A nanobody modelled against the co-chaperonin GroES

The starting design is a 113-residue nanobody that sits on a patch of strands and loops of its target, the co-chaperonin GroES.

Target sequence: MSFKPLHDRIAIKPIENEEKTKGGIIIPDTAKEKPMQGEIVAVGNGVLNKNGEIYPLELKVGDKVLYGKWAGTEIEIKGEKLIVMKESDVFGIIN

Starting design: DVQLQASGGGSVQAGGSLRLSCVASQNIDIFFLMGWYRQVPGSQRERVALITIGGIDYAGSVEGRFTISRDNAKNSIYLQMNNLKPEDSAVYYCRALNSGDYWGQGTQVTVSS

Predicted starting complex, target first:
Amino acid sequence: MSFKPLHDRIAIKPIENEEKTKGGIIIPDTAKEKPMQGEIVAVGNGVLNKNGEIYPLELKVGDKVLYGKWAGTEIEIKGEKLIVMKESDVFGIIN
Amino acid sequence: DVQLQASGGGSVQAGGSLRLSCVASQNIDIFFLMGWYRQVPGSQRERVALITIGGIDYAGSVEGRFTISRDNAKNSIYLQMNNLKPEDSAVYYCRALNSGDYWGQGTQVTVSS
Repeated sequence: MSFKPLHDRIAIKPIENEEKTKGGIIIPDTAKEKPMQGEIVAVGNGVLNKNGEIYPLELKVGDKVLYGKWAGTEIEIKGEKLIVMKESDVFGIIN
Repeated sequence: DVQLQASGGGSVQAGGSLRLSCVASQNIDIFFLMGWYRQVPGSQRERVALITIGGIDYAGSVEGRFTISRDNAKNSIYLQMNNLKPEDSAVYYCRALNSGDYWGQGTQVTVSS
């Protein structure tokens, strides 16, 4: 099954970034919106600008990104979870 | 677990061609993304060409010169590299990604001017 995001949408594979304290206790999250980490596995072609030209996304396949826990829509492809969101929902690229 | 075996590197003159192969130890239809990265010493690995669930993706520097393809029956992907330039010299790595993140050992490509 293939999936090509349209316009300025992307598909992200979530990366688990839970850290546990010694002994398996989950570190308390004191922030209400803890960011999630993921890798981009598909990108849309971009959006049409005023001149009729496609303005491509800044994000590229392979970028590792931070995004909000509630951003986007979960889909299942090849039995595994992906998240679809707009480029503007991504907080930033991490190296 | 998945193992990737890359091969096909070598030395060529500028303007020449090479074809890289990557064989997976199991069915490659399970991956969201499979393809090639390259690395020059002292730099980060950079994307070259990927087959993804969204289609084929090329870095701008190789578009029109490199072609990625796959053969599901042989659990393999290939990178046909034409019109090679000295700046294409690097170690090329095969990668496959689903819930796991798998890398092959590199194969050296050297393009002399």

Numbering runs sequentially along each chain rather than by an antibody scheme, and residues are the binder's unless marked as the target's. In CDR1, F32 lies against target K13, V41, I77, K78, E80 and L82. In CDR2, T52 and I53 hydrogen-bond to the backbone of target V41 and F3 respectively. In CDR3, R95 forms a salt bridge with target E39. Every structure and outcome here reflects a computed view of the interface, not a laboratory measurement. Each variant is built on and compared with the best so far, called the working design.

(1) Introduced together, G54Y and N98K give a predicted affinity that is severely compromised. G54 in CDR2 originally grazes target F3, K4 and A42, while N98 in CDR3 grazes target K13 and E80. The variant cannot be placed with confidence, so neither swap can be singled out.

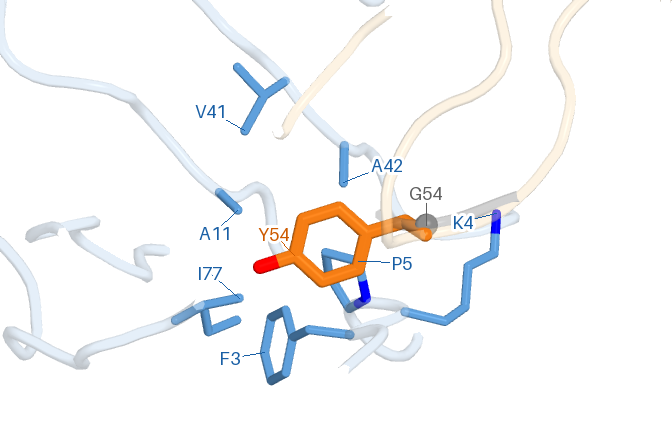
G54Y, laid onto the earlier pose near target F3, V41 and A42, with the old side chain gray, the new one orange and target residues blue. The close-ups each come from a single predicted structure, whose polar contacts are dashed; the text counts only contacts that most of the models share.

(2) With F32Y, R95K and L97S, the variant is predicted to outperform the working design. Y32 and S97 each add a hydrogen bond to target E39, and K95 keeps the salt bridge. The pose shifts: L33 meets target E39, while D29 and S99 lose their bonds to target K78 and E80. Surrounding the carboxylate with donors plausibly outweighs those losses. All three swaps are carried forward.

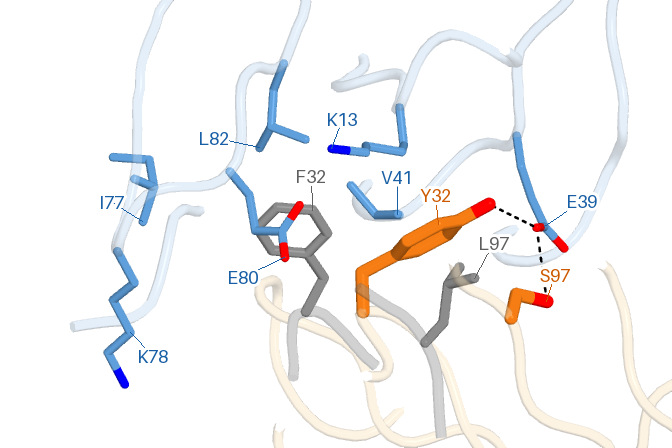
F32Y and L97S near target K13, E39 and V41.

(3) Should L33I and G54R be adopted, the target is expected to be held far more weakly. Beforehand, L33 in CDR1 rests on target E39 and G54 only skims the surface around target V41. No reliable pose emerges to separate the effect of branching at 33 from that of bulk and charge at 54.

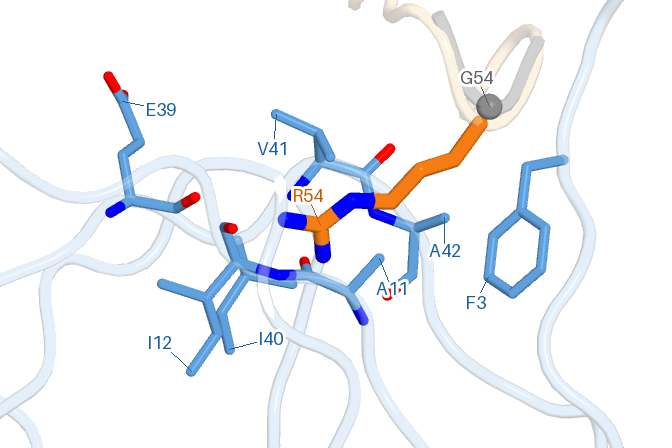
G54R, laid onto the earlier pose near target F3, V41 and A42.

(4) Introduced into CDR3, D101S leaves predicted affinity about the same. D101 forms a salt bridge with target K64 but lies near the like-charged target E39. Serine removes both interactions and hydrogen-bonds to that lysine, so gain and loss may cancel. D101 stays.

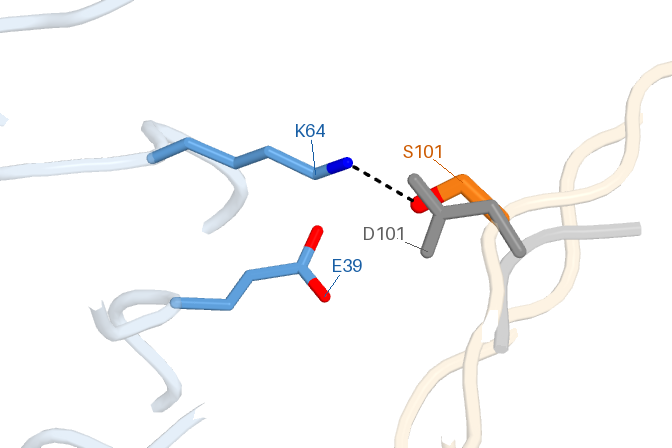
D101S beside target E39 and K64.

(5) The pair Y32Q and S97I is predicted to underperform the working design by a wide margin. Q32 gives up tyrosine's contacts with target K13, E39 and V41 and lies against target E80. I97 touches target K13 and E39 but has no hydroxyl to donate. Losing both hydrogen bonds to the carboxylate is a likely cause.

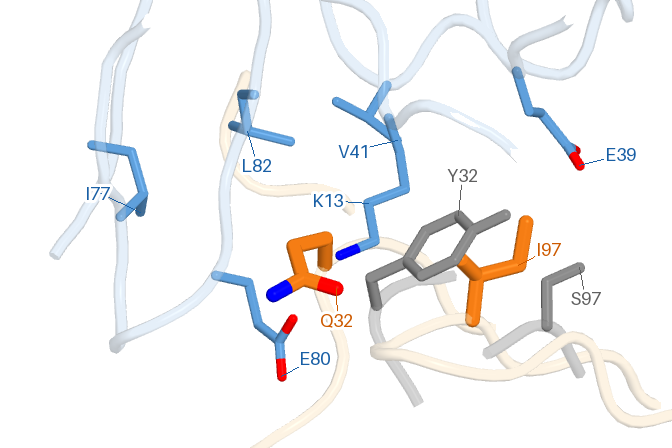
Y32Q and S97I near target K13, E39 and E80.

(6) Should L50N and T52W be adopted, modelled binding will be much weaker. In CDR2, L50 normally covers target V61, and T52 fits against target V41 and bonds to its backbone. The variant has no dependable pose. A polar group against valine could be responsible, as could a large ring replacing the hydroxyl.

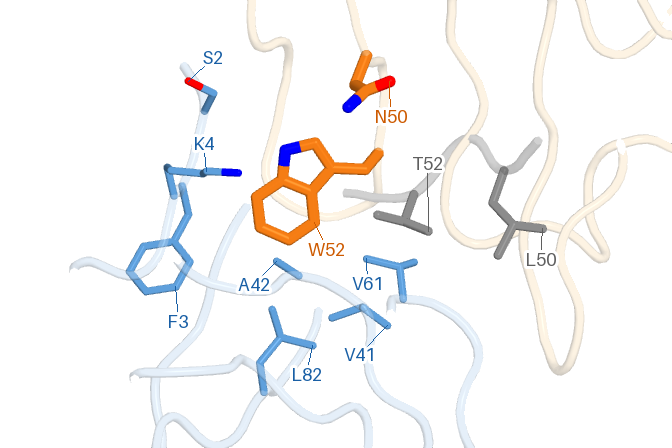
T52W and L50N near target V41, A42 and V61.

(7) Together, D57F and D101I compromise predicted affinity. In CDR2, F57 lies on target V61, as the aspartate did. I101 forfeits the salt bridge to target K64 and only brushes that residue and target I15 and E39. Poorly compensated loss of the bridge may explain the decline, despite a new backbone bond between S99 and target E16.

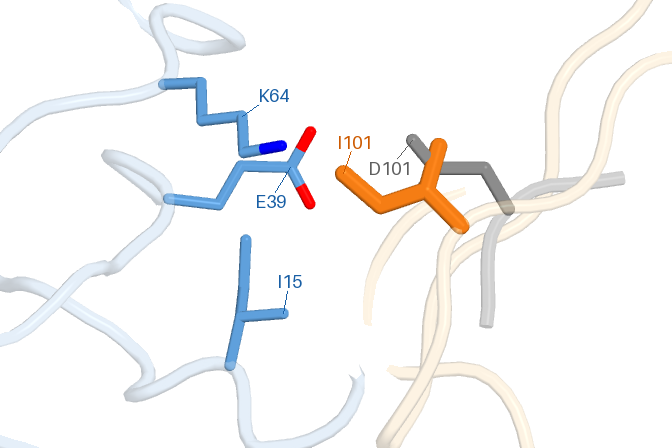
D101I near target I15, E39 and K64.

(8) Carrying Y32W and D101L, the variant is predicted to outperform the working design. W32 still hydrogen-bonds to target E39, and its larger ring reaches target I15. L101 trades aspartate's charge interactions for packing on target I15 and K64. K95 and S99 gain bonds to the backbone of target G62 and E16 respectively. Added nonpolar cover with the donor retained probably helps, though credit cannot be divided. Both swaps are kept.

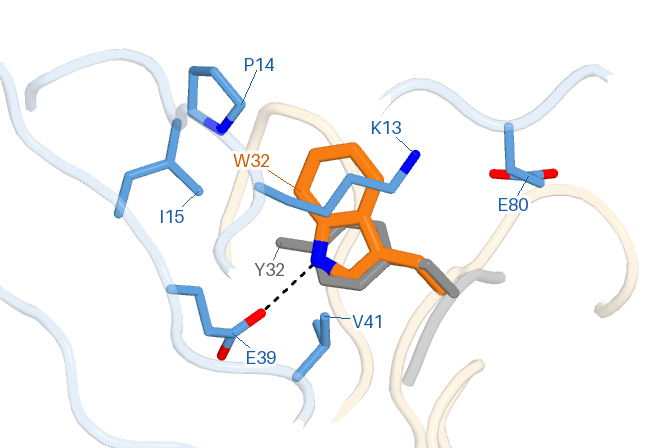
Y32W near target K13, I15, E39 and V41.

(9) Should L33V and L101M be adopted, the hold on the target is expected to weaken greatly. V33 still touches target E39, while M101 leaves target I15 to lie on target E39 and K64. W32 loses its contact with target I15 and its hydrogen bond to target E39, suggesting that one or both swaps unseat the ring.

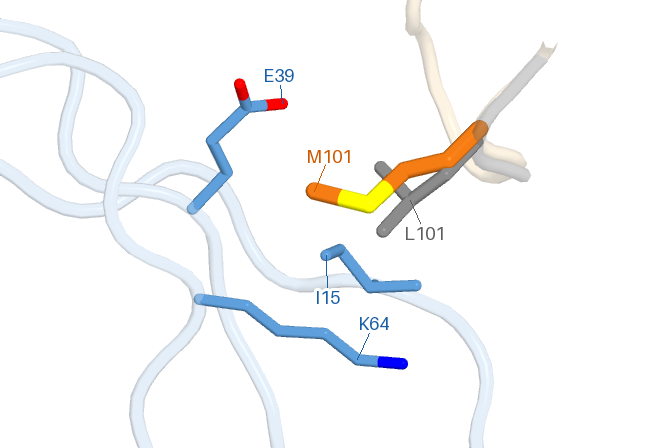
L101M near target I15, E39 and K64.

(10) With G54I and S97A, predicted affinity is badly compromised. Alanine cannot supply serine's hydrogen bond to target E39, and isoleucine puts a branch next to the backbone where glycine scarcely meets the target. No trustworthy pose is available to show which matters.

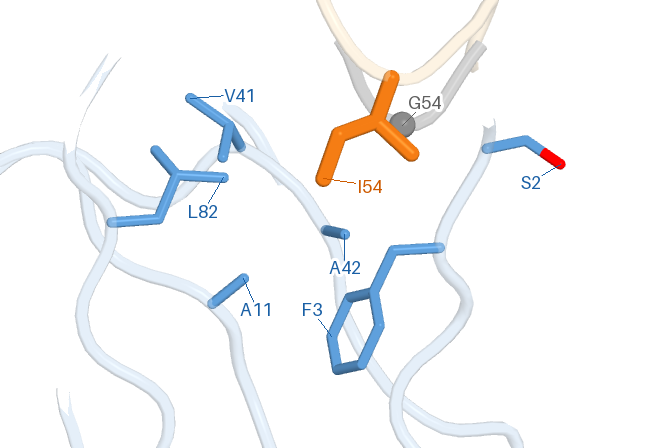
G54I near target F3, V41 and A42.

(11) The set G55K, S99A and L101I is predicted to underperform the working design. In CDR2, G55 grazes target S2, whereas K55 brings a positive charge near target K4. A99 preserves serine's contacts with target E16, but I101 keeps only target I15, losing target K64. I53 also loses its backbone bond to target F3. Repulsion and reduced packing may both contribute.

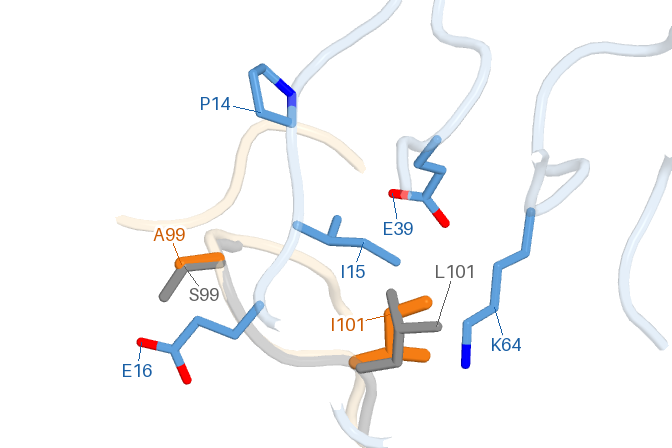
S99A and L101I near target I15, E16 and K64.

(12) Should L33Q, T52M and S99N be adopted, predicted binding will be far weaker. The original residues contact target E39, V41 and E16 respectively, and the variant has no credible pose. As in variant 6, the hydroxyl at 52 is removed, but again not in isolation.

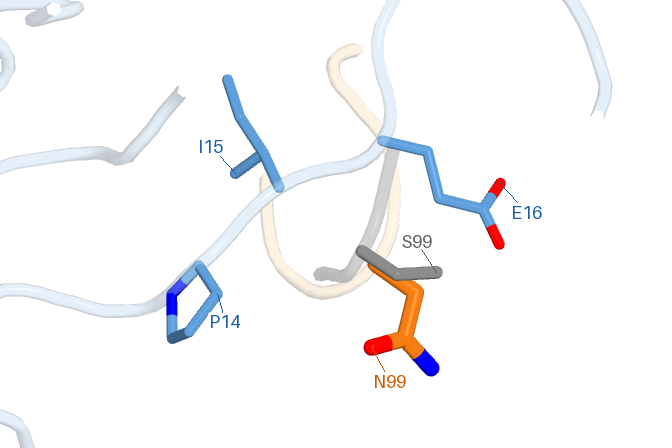
S99N, laid onto the earlier pose beside target P14, I15 and E16.

(13) Introduced into CDR2, T52S and I53L sharply compromise predicted affinity. S52 retains threonine's contacts with target V41. L53 keeps the backbone bond to target F3 and the packing on target L82, but loses target V41 and E80, while G54 gains a backbone bond to target V41. Thinner packing may matter, although the contacts hardly explain so large a drop.

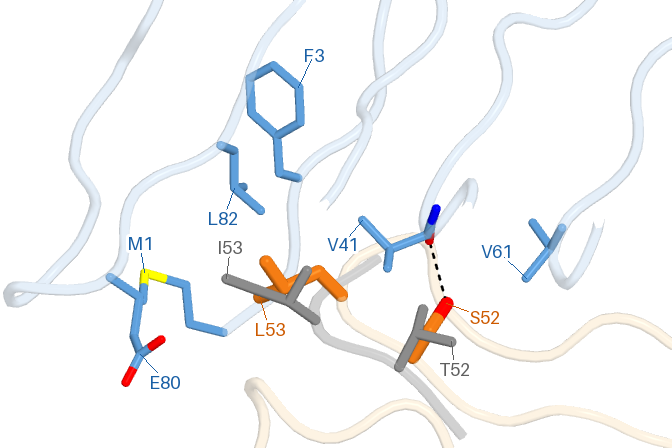
I53L and T52S near target F3, V41, E80 and L82.

(14) The single swap S97L is predicted to fall far short of the working design. It removes a hydroxyl bonded to target E39, and the pose becomes uncertain. Leucine occupied this position at the start, so the need for serine probably belongs to the shifted pose and its new neighbors.

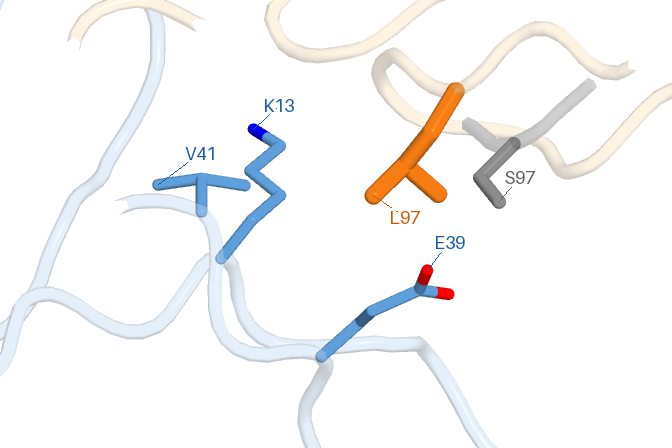
S97L near target K13, E39 and V41.

(15) Should L33I alone be adopted, the target is expected to be held much more weakly. Leucine rests on target E39, whereas its isomer yields no convincing pose. Since both are nonpolar, shape seems to matter here. This swap could by itself account for variant 3.

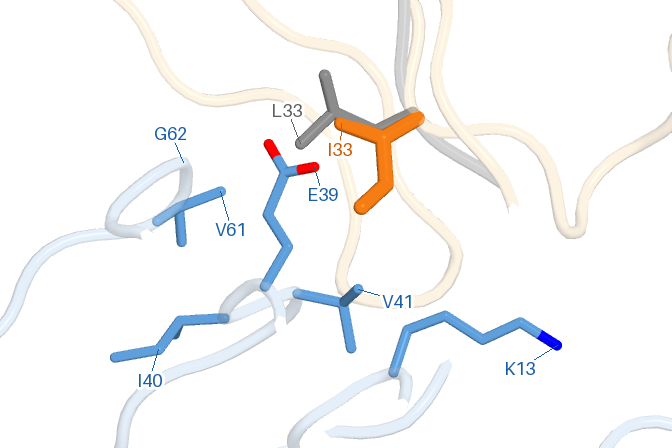
L33I near target E39, V41 and V61.

(16) Introduced alone, G54L improves predicted affinity. Where glycine makes only glancing contact, leucine settles against target F3, V41, A42, I77 and L82. Covering this nonpolar patch apparently outweighs the loss of I53's contacts with target F3 and V41 and of S99's backbone bond to target E16. Tyrosine, arginine and isoleucine may fit less well, but each was tried only alongside another swap. G54L is kept.

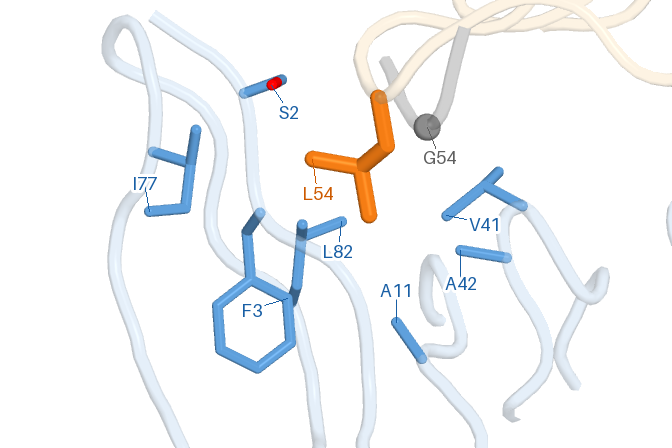
G54L among target F3, V41, A42, I77 and L82.

Variant 16 is the best overall, with a confidently modelled interface and a predicted affinity far better than at the start. Its net changes are F32W, G54L, R95K, L97S and D101L.

Final design: DVQLQASGGGSVQAGGSLRLSCVASQNIDIFWLMGWYRQVPGSQRERVALITILGIDYAGSVEGRFTISRDNAKNSIYLQMNNLKPEDSAVYYCKASNSGLYWGQGTQVTVSS

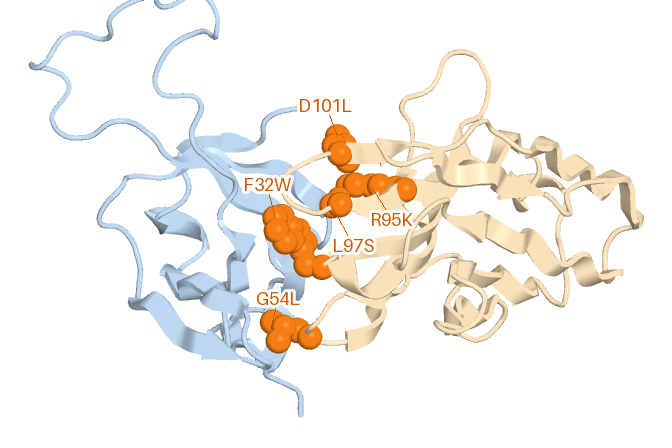
The whole final complex, with the target pale blue, the binder pale orange and side chains that differ from the start as orange spheres.

The predictions favor a binder that surrounds target E39 with donors and covers the nonpolar surface around target V41. The first task suits an aromatic donor at 32, lysine at 95 and serine at 97, with leucine packing at 33. The second suits leucine at 54, supported by T52 bonding to the target backbone, I53 on target E80 and L82, and L50 on target V61. Position 101 appears secondary: serine matches aspartate, and the retained leucine is not among the final design's main contacts.

The clearest swaps to avoid are isoleucine at 33 and leucine at 97 in this pose, each strongly disfavored alone. Evidence from combined swaps also cautions against removing the donor at 32, altering T52 or I53, and placing a positive charge near target K4. Even chemically conservative swaps can carry a large predicted cost, so this target appears to want the shape of a side chain matched as closely as its polarity.